Engineer: The target is a plasmid pRiA4b Orf3-like domain-containing protein from Verrucomicrobiae.

Target sequence: MKALTFKIEHGDWSADLQLPADYDLDDLAYAILEAVGFECDHAYGFYDNLKNPYHSKQEYTLFATLGENAKPDDPGVEGTLIGTVFKPKKKLLFLFDYGDDWRFLVTCTGEADARAFKRPKLLAESGTPPTQYPDIDDDV

Starting binder: RPTAEELERLRNQRLALEALENIRAQAEDPDFDPEEVIEKAERLLETMKEQGIDNEEAIEKAEELIEENR

The two are predicted to dock like this:
Amino acid sequence: MKALTFKIEHGDWSADLQLPADYDLDDLAYAILEAVGFECDHAYGFYDNLKNPYHSKQEYTLFATLGENAKPDDPGVEGTLIGTVFKPKKKLLFLFDYGDDWRFLVTCTGEADARAFKRPKLLAESGTPPTQYPDIDDDV
Amino acid sequence: RPTAEELERLRNQRLALEALENIRAQAEDPDFDPEEVIEKAERLLETMKEQGIDNEEAIEKAEELIEENR
Repeated sequence: MKALTFKIEHGDWSADLQLPADYDLDDLAYAILEAVGFECDHAYGFYDNLKNPYHSKQEYTLFATLGENAKPDDPGVEGTLIGTVFKPKKKLLFLFDYGDDWRFLVTCTGEADARAFKRPKLLAESGTPPTQYPDIDDDV
Repeated sequence: RPTAEELERLRNQRLALEALENIRAQAEDPDFDPEEVIEKAERLLETMKEQGIDNEEAIEKAEELIEENR
């Protein structure tokens, strides 16, 4: 069984993940959020334009089921296998929470032979994870 | 316990609001085409109608986006 390995980065925080290649992008999104310690309480997507996701040629979002597409080639995150999207060295931007605009760089770093385990695995972590809902002083 | 259909309806109502946040974020990009914002908002209104998503807040926000980018 094939698995893919990923490096997920935000600022100086990073995590290395392993997922079976027949998991979908939605599974990857949940694994990223679990690794960074965020609640999955907003929509998200994966984007091929790393500088400006809104000018991507290819995107994979939760909105595909709503027909919200200026780009008819949004297959969505659900059911789109990571093994069909990623190969080693491929990068996408993971955008979570379109109001707060959390951006994570997602790099496929390699392939591995997965044993009988069929679950995401956190391989390593570095840096300090960002805080999803910090206390924000009103400075008017 | 809610049925599978009820869960999907609630999910779609939440997703419609989040899709509008996405379109609004695109509209704030000065390089983004205002006509594309209108087209996305109009498609979302049509999708909500087709799927029976009766979310007054989402409809109002979609109409605001269309008017703002006209």

Analyst: All structures and effects of mutations here are computed, not measured.

Engineer: What do R14K and F32L do to the binder?

Analyst: They are predicted to be harmless, though no help. Lysine keeps the charge in helix 1, and leucine keeps the loop position hydrophobic. Neither mutant nor parent docks convincingly, so the parent stays.

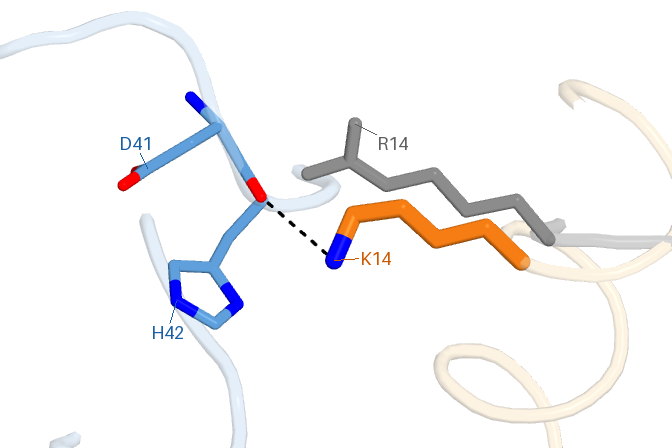
R14K near target Asp41 and His42, with the old side chain gray, the new one orange and target residues blue. Throughout, dashed lines are the polar contacts of just the one model drawn; some don't hold up in repeat predictions, and the text doesn't count them.

Engineer: And E36D with L44I?

Analyst: Predicted affinity is lower. Both helix 2 replacements suit a helix less well, but with no reliable placement, that explanation is a guess.

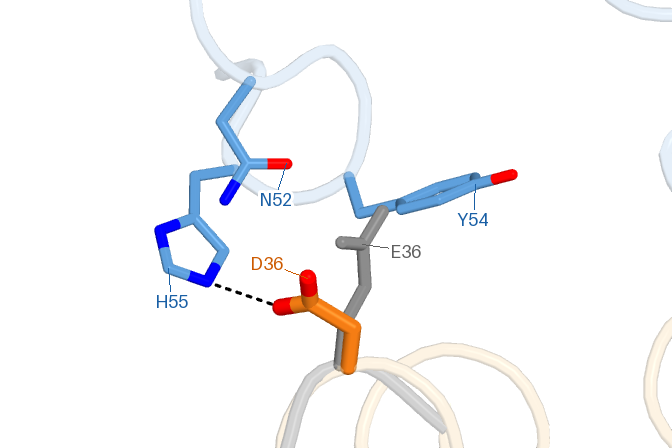
E36D near target Asn52, Tyr54 and His55, with the old binder overlaid on the new pose.

Engineer: What about R14Q and F32Y?

Analyst: Predicted affinity is essentially unchanged. Removing a charge and adding a hydroxyl leaves the docking uncertain, and the parent is retained.

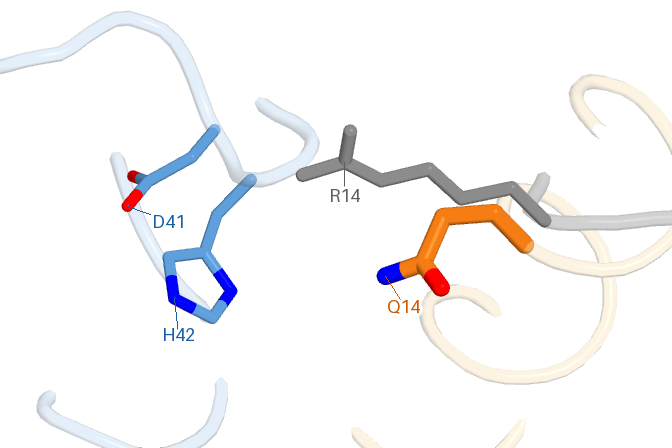
R14Q with target Asp41 and His42.

Engineer: How does E18I with K40R fare?

Analyst: It is predicted to be harmful. Helix 1 trades an acid for a branched hydrophobe while helix 2 keeps its charge, and no dependable interface emerges.

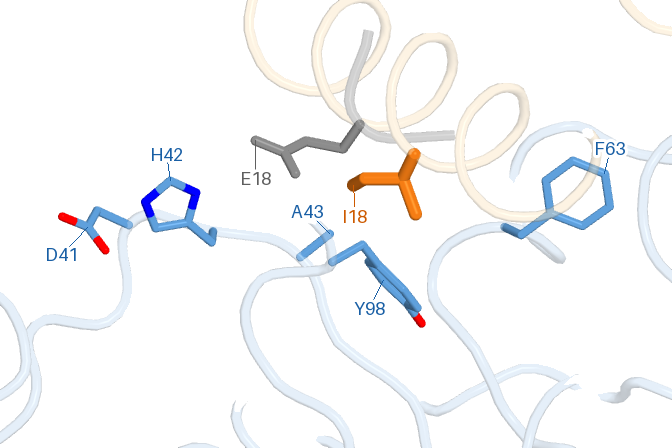
E18I with target His42, Ala43, Phe63 and Tyr98.

Engineer: Suppose we take K40Q and T47A.

Analyst: Predicted affinity falls. Helix 2 loses a charge and a hydroxyl, but there are no trustworthy contacts to explain the drop.

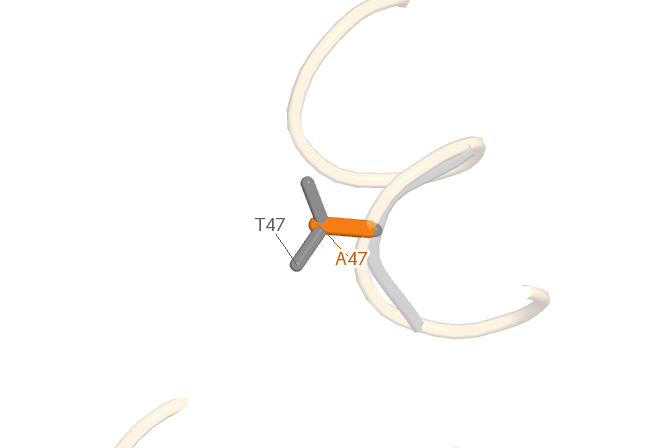
T47A, with the old binder overlaid on the new pose and no target residue close enough to draw.

Engineer: What happens with E18F and A19I?

Analyst: These are predicted to be harmful. Two bulky hydrophobes on helix 1 still give the binder no definite site.

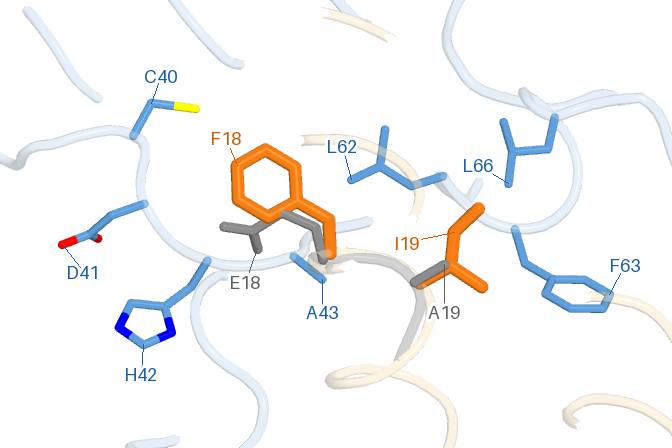
E18F and A19I near target Ala43, Leu62, Phe63 and Leu66, with the old binder overlaid on the new pose.

Engineer: And E18R with L44F?

Analyst: That mutant has lower predicted affinity. With a reversed charge in helix 1 and an aromatic ring in helix 2, its placement remains unresolved.

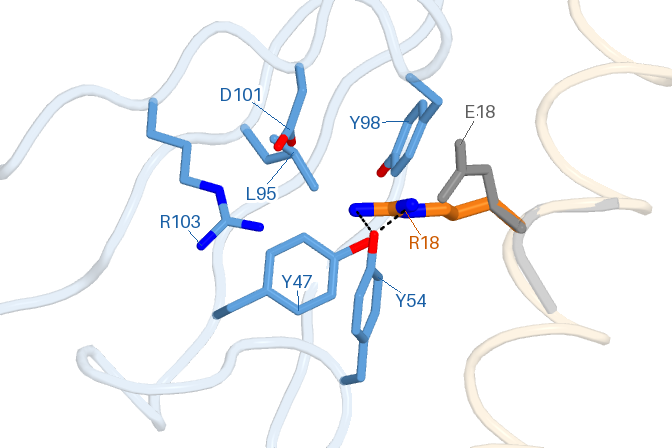
E18R near target Tyr54, Tyr98 and Asp101, with the old binder overlaid on the new pose.

Engineer: What about E18D and N22A?

Analyst: Predicted affinity is higher, and this becomes the parent. Helix 1 now docks with confidence. Binder Asp18 hydrogen-bonds to the backbone of target Ala43 and rests against that residue and Phe63. Binder Ala22 meets the target's Phe63 and Tyr98. Shorter side chains may let the helix approach those rings, though the two mutations' contributions can't be separated.

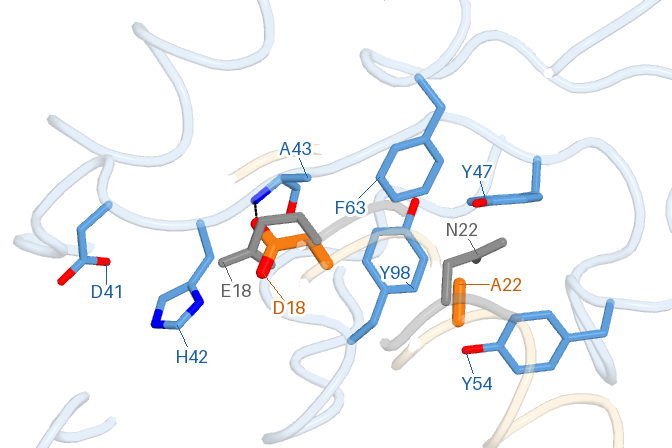
E18D and N22A with target Ala43, Phe63 and Tyr98.

Engineer: How about A19K with R43K?

Analyst: They are predicted to be helpful, and both carry forward. Binder Lys19 lies against target Phe63 as alanine did, perhaps offering more nonpolar surface. In helix 2, Arg43 leaned on target Pro72, whereas lysine only grazes target Asn69. Binder Arg11 gains a hydrogen bond to target Thr65, but other contacts vanish, so the cause is unclear.

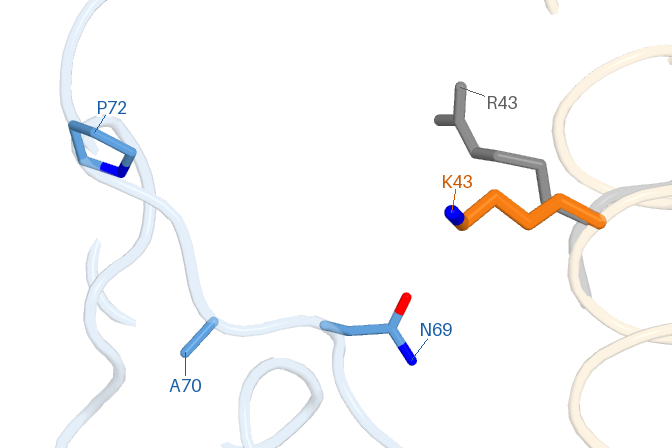
R43K with target Asn69, Ala70 and Pro72.

Engineer: What do D18G and A22S do?

Analyst: Predicted affinity is much lower. Glycine loses the hydrogen bond to target Ala43 and most of the packing, and it tends to weaken helices. Serine still touches target Phe63 and Tyr98, but its hydroxyl may suit those rings less than a methyl does.

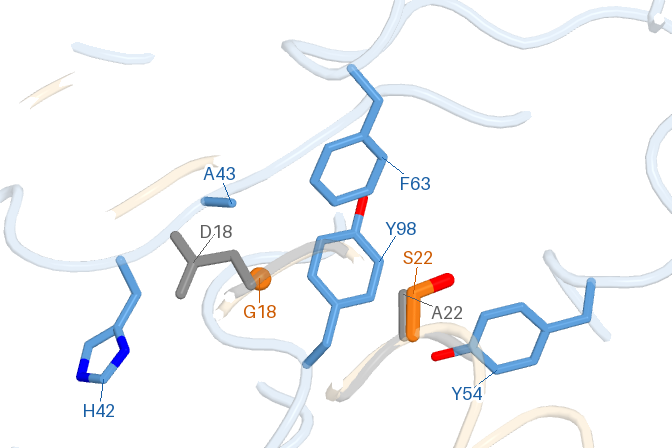
D18G and A22S with target Ala43, Phe63 and Tyr98.

Engineer: And R11E with A25Q?

Analyst: The pair is predicted to be harmful. Binder Arg11 had a salt bridge to target Glu78 and a hydrogen bond to Thr65. Glutamate makes neither and may be repelled. Binder Gln25 keeps alanine's contact with target Tyr54, but the binder shifts, and its Leu15 and Asp18 leave target Leu62 and Phe63, respectively.

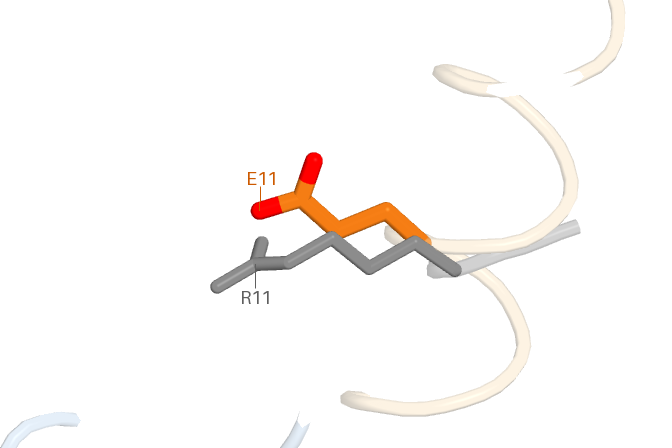
R11E, with the old binder overlaid on the new pose and no target residue close enough to draw.

Engineer: What about K19Q and K43Q?

Analyst: Predicted affinity drops sharply. Binder Gln19 stays on target Phe63 and even adds a hydrogen bond to the backbone of target Asn69, which position 43 still just brushes. However, binder Arg11 loses both its polar links. Removing two positive charges near an acidic stretch of the target may also matter.

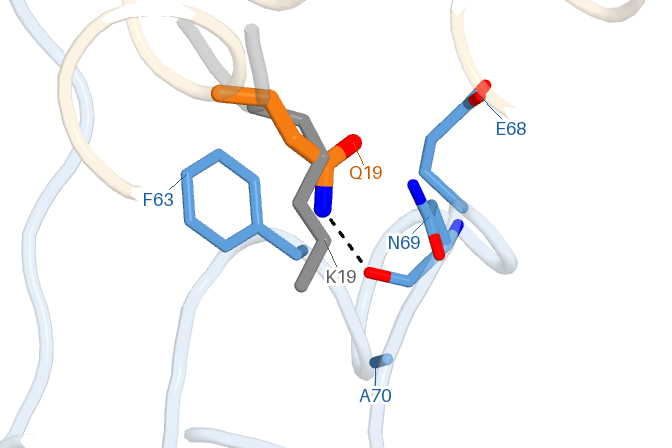
K19Q with target Phe63, Glu68 and Asn69.

Engineer: How do D18L and K19I fare?

Analyst: They are predicted to be very harmful. The parent's hold on target Ala43 and Phe63 gives way to uncertain docking. Leucine's side chain cannot make aspartate's hydrogen bond, and branched isoleucine may fit poorly where flexible lysine lay.

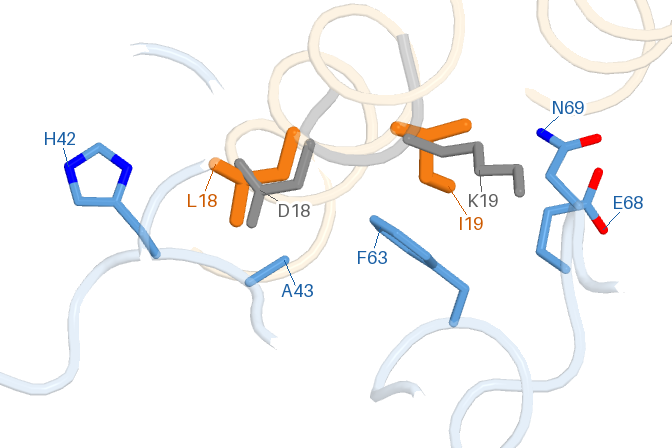
D18L and K19I with target Ala43, Phe63 and Glu68.

Engineer: And R1G with E60R?

Analyst: Predicted affinity rises, making this the parent. Neither the binder's N-terminus nor this helix 3 position touches the target steadily, before or after. Binder Arg14 gains a hydrogen bond to the backbone of target Asp41, while binder Arg11 loses its bond to target Thr65. Any benefit is presumably indirect.

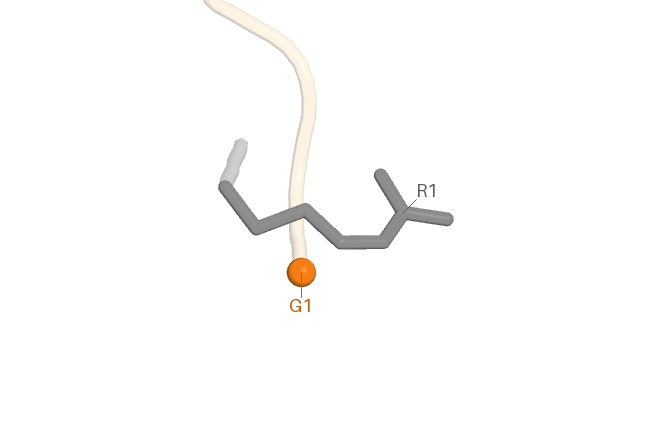
R1G, with the old binder overlaid on the new pose and no target residue close enough to draw.

Engineer: What happens with L15R and F32N?

Analyst: Predicted affinity is far lower. Binder Leu15 sat against target Leu62 and Leu66. Arginine keeps the latter and forms a salt bridge with target Glu68, but binder Asp18 and Ala22 both come off target Phe63. Loop position 32 loses only a faint touch on target Tyr54 and His55, so disturbed hydrophobic packing around helix 1 seems the likelier cause.

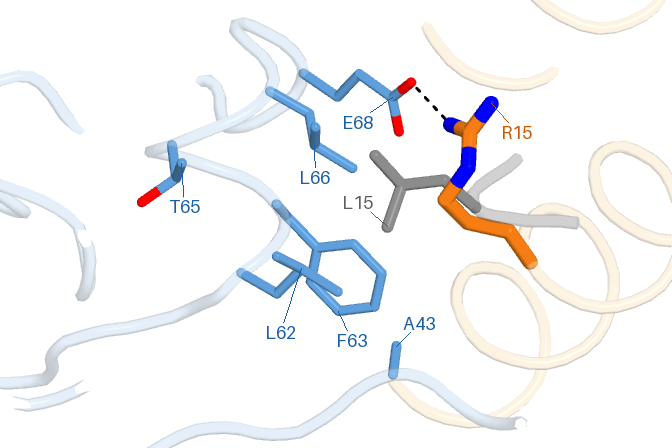
L15R with target Leu62, Leu66 and Glu68.

Engineer: What about E21T and K43N?

Analyst: These are predicted to be helpful, and the parent takes both. Binder Glu21 hydrogen-bonded to the backbone of target Gly99 but sat near the target's negative Asp97. Threonine gives up that bond, keeps the contact with target Tyr98 and probably relieves repulsion. Position 43, already marginal, leaves the interface, while binder Arg11 regains its bond to target Thr65.

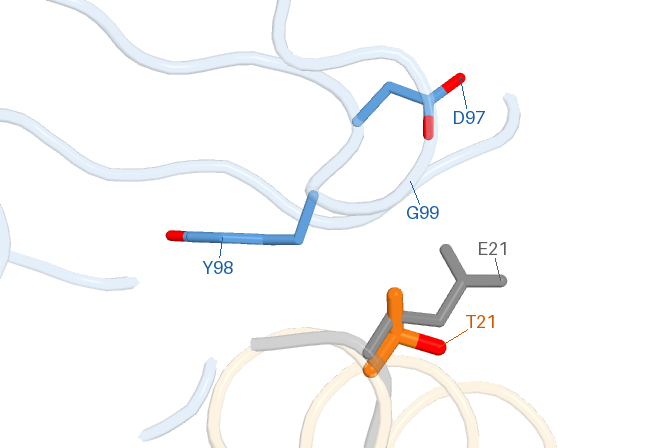
E21T with target Asp97, Tyr98 and Gly99.

Engineer: And N12L with D29L?

Analyst: The mutant has higher predicted affinity and replaces the parent. In the binder's loop, Asp29 hydrogen-bonded to target Asn52 and His55. Leucine instead lies on target Tyr54, plausibly a good trade because exposed hydrogen bonds compete with water. Binder Leu12 has less contact with target Leu66 than asparagine had, while binder Leu15 now reaches target Thr65.

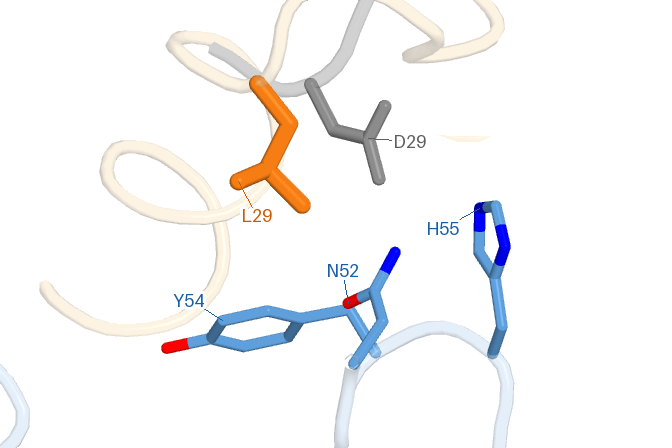
D29L with target Asn52, Tyr54 and His55.

Engineer: How about L15A with T21E?

Analyst: That is predicted to be strongly harmful. Alanine keeps target Leu66 but no longer reaches Leu62 or Thr65. Binder Glu21 touches target Tyr98 and Gly99, restoring an acid at a position that earlier lay near target Asp97. Both lost packing and charge could contribute.

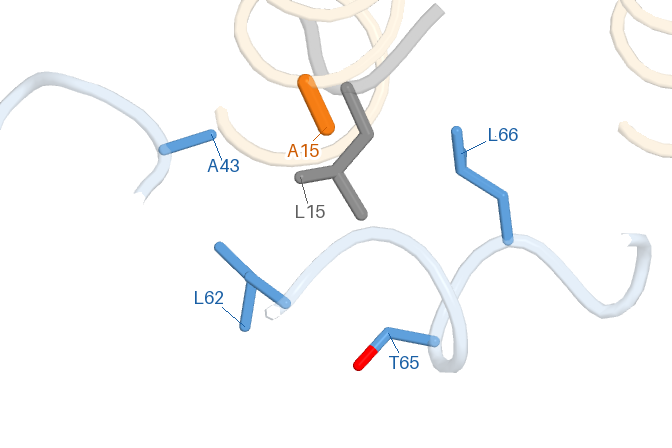
L15A with target Leu62, Thr65 and Leu66.

Engineer: Which design comes out best?

Analyst: The one carrying R1G, N12L, E18D, A19K, E21T, N22A, D29L, R43N and E60R. Its modelled interface is confident, and its predicted affinity is far higher than the starting binder's.

Final binder: GPTAEELERLRLQRLALDKLTAIRAQAELPDFDPEEVIEKAENLLETMKEQGIDNEEAIRKAEELIEENR

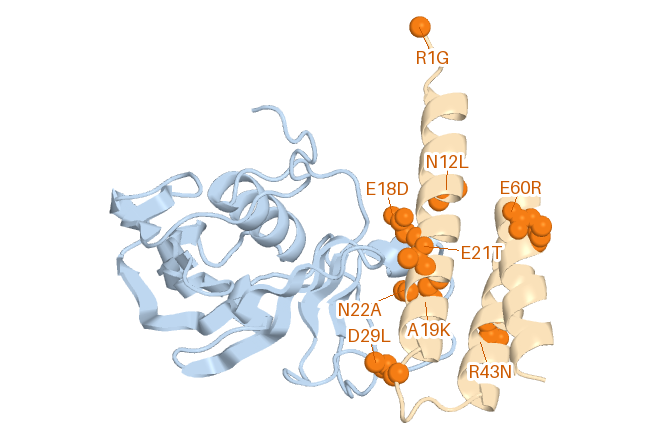
The final complex, with the target pale blue, the binder pale orange and side chains that differ from the start as orange spheres.

Engineer: So what does this target want?

Analyst: The predictions favor a helix laid across the target's leucines and aromatic rings. On the binder, that means leucine at 15 against target Leu62, Thr65 and Leu66, and a short acid at 18 to bond with the backbone of target Ala43. Binder Lys19 lies along target Phe63 and, in this design, forms a salt bridge with target Glu68. Small, neutral binder residues, Thr21 and Ala22, meet target Tyr98, with the alanine also touching Phe63.

Binder Ala25, Gln26 and Leu29 cover target Tyr54. From helix 2, binder Thr47 rests on target Leu66 and Glu68, and binder Gln51 hydrogen-bonds to that leucine's backbone.

The predictions disfavor shrinking or charging binder position 15, replacing Asp18 or Lys19, making 22 polar, and putting acids at 11 or 21. Because the mutations came in pairs, each preference is an inference. An extra hydrogen bond or salt bridge does not guarantee higher predicted affinity, especially when hydrophobic packing is lost.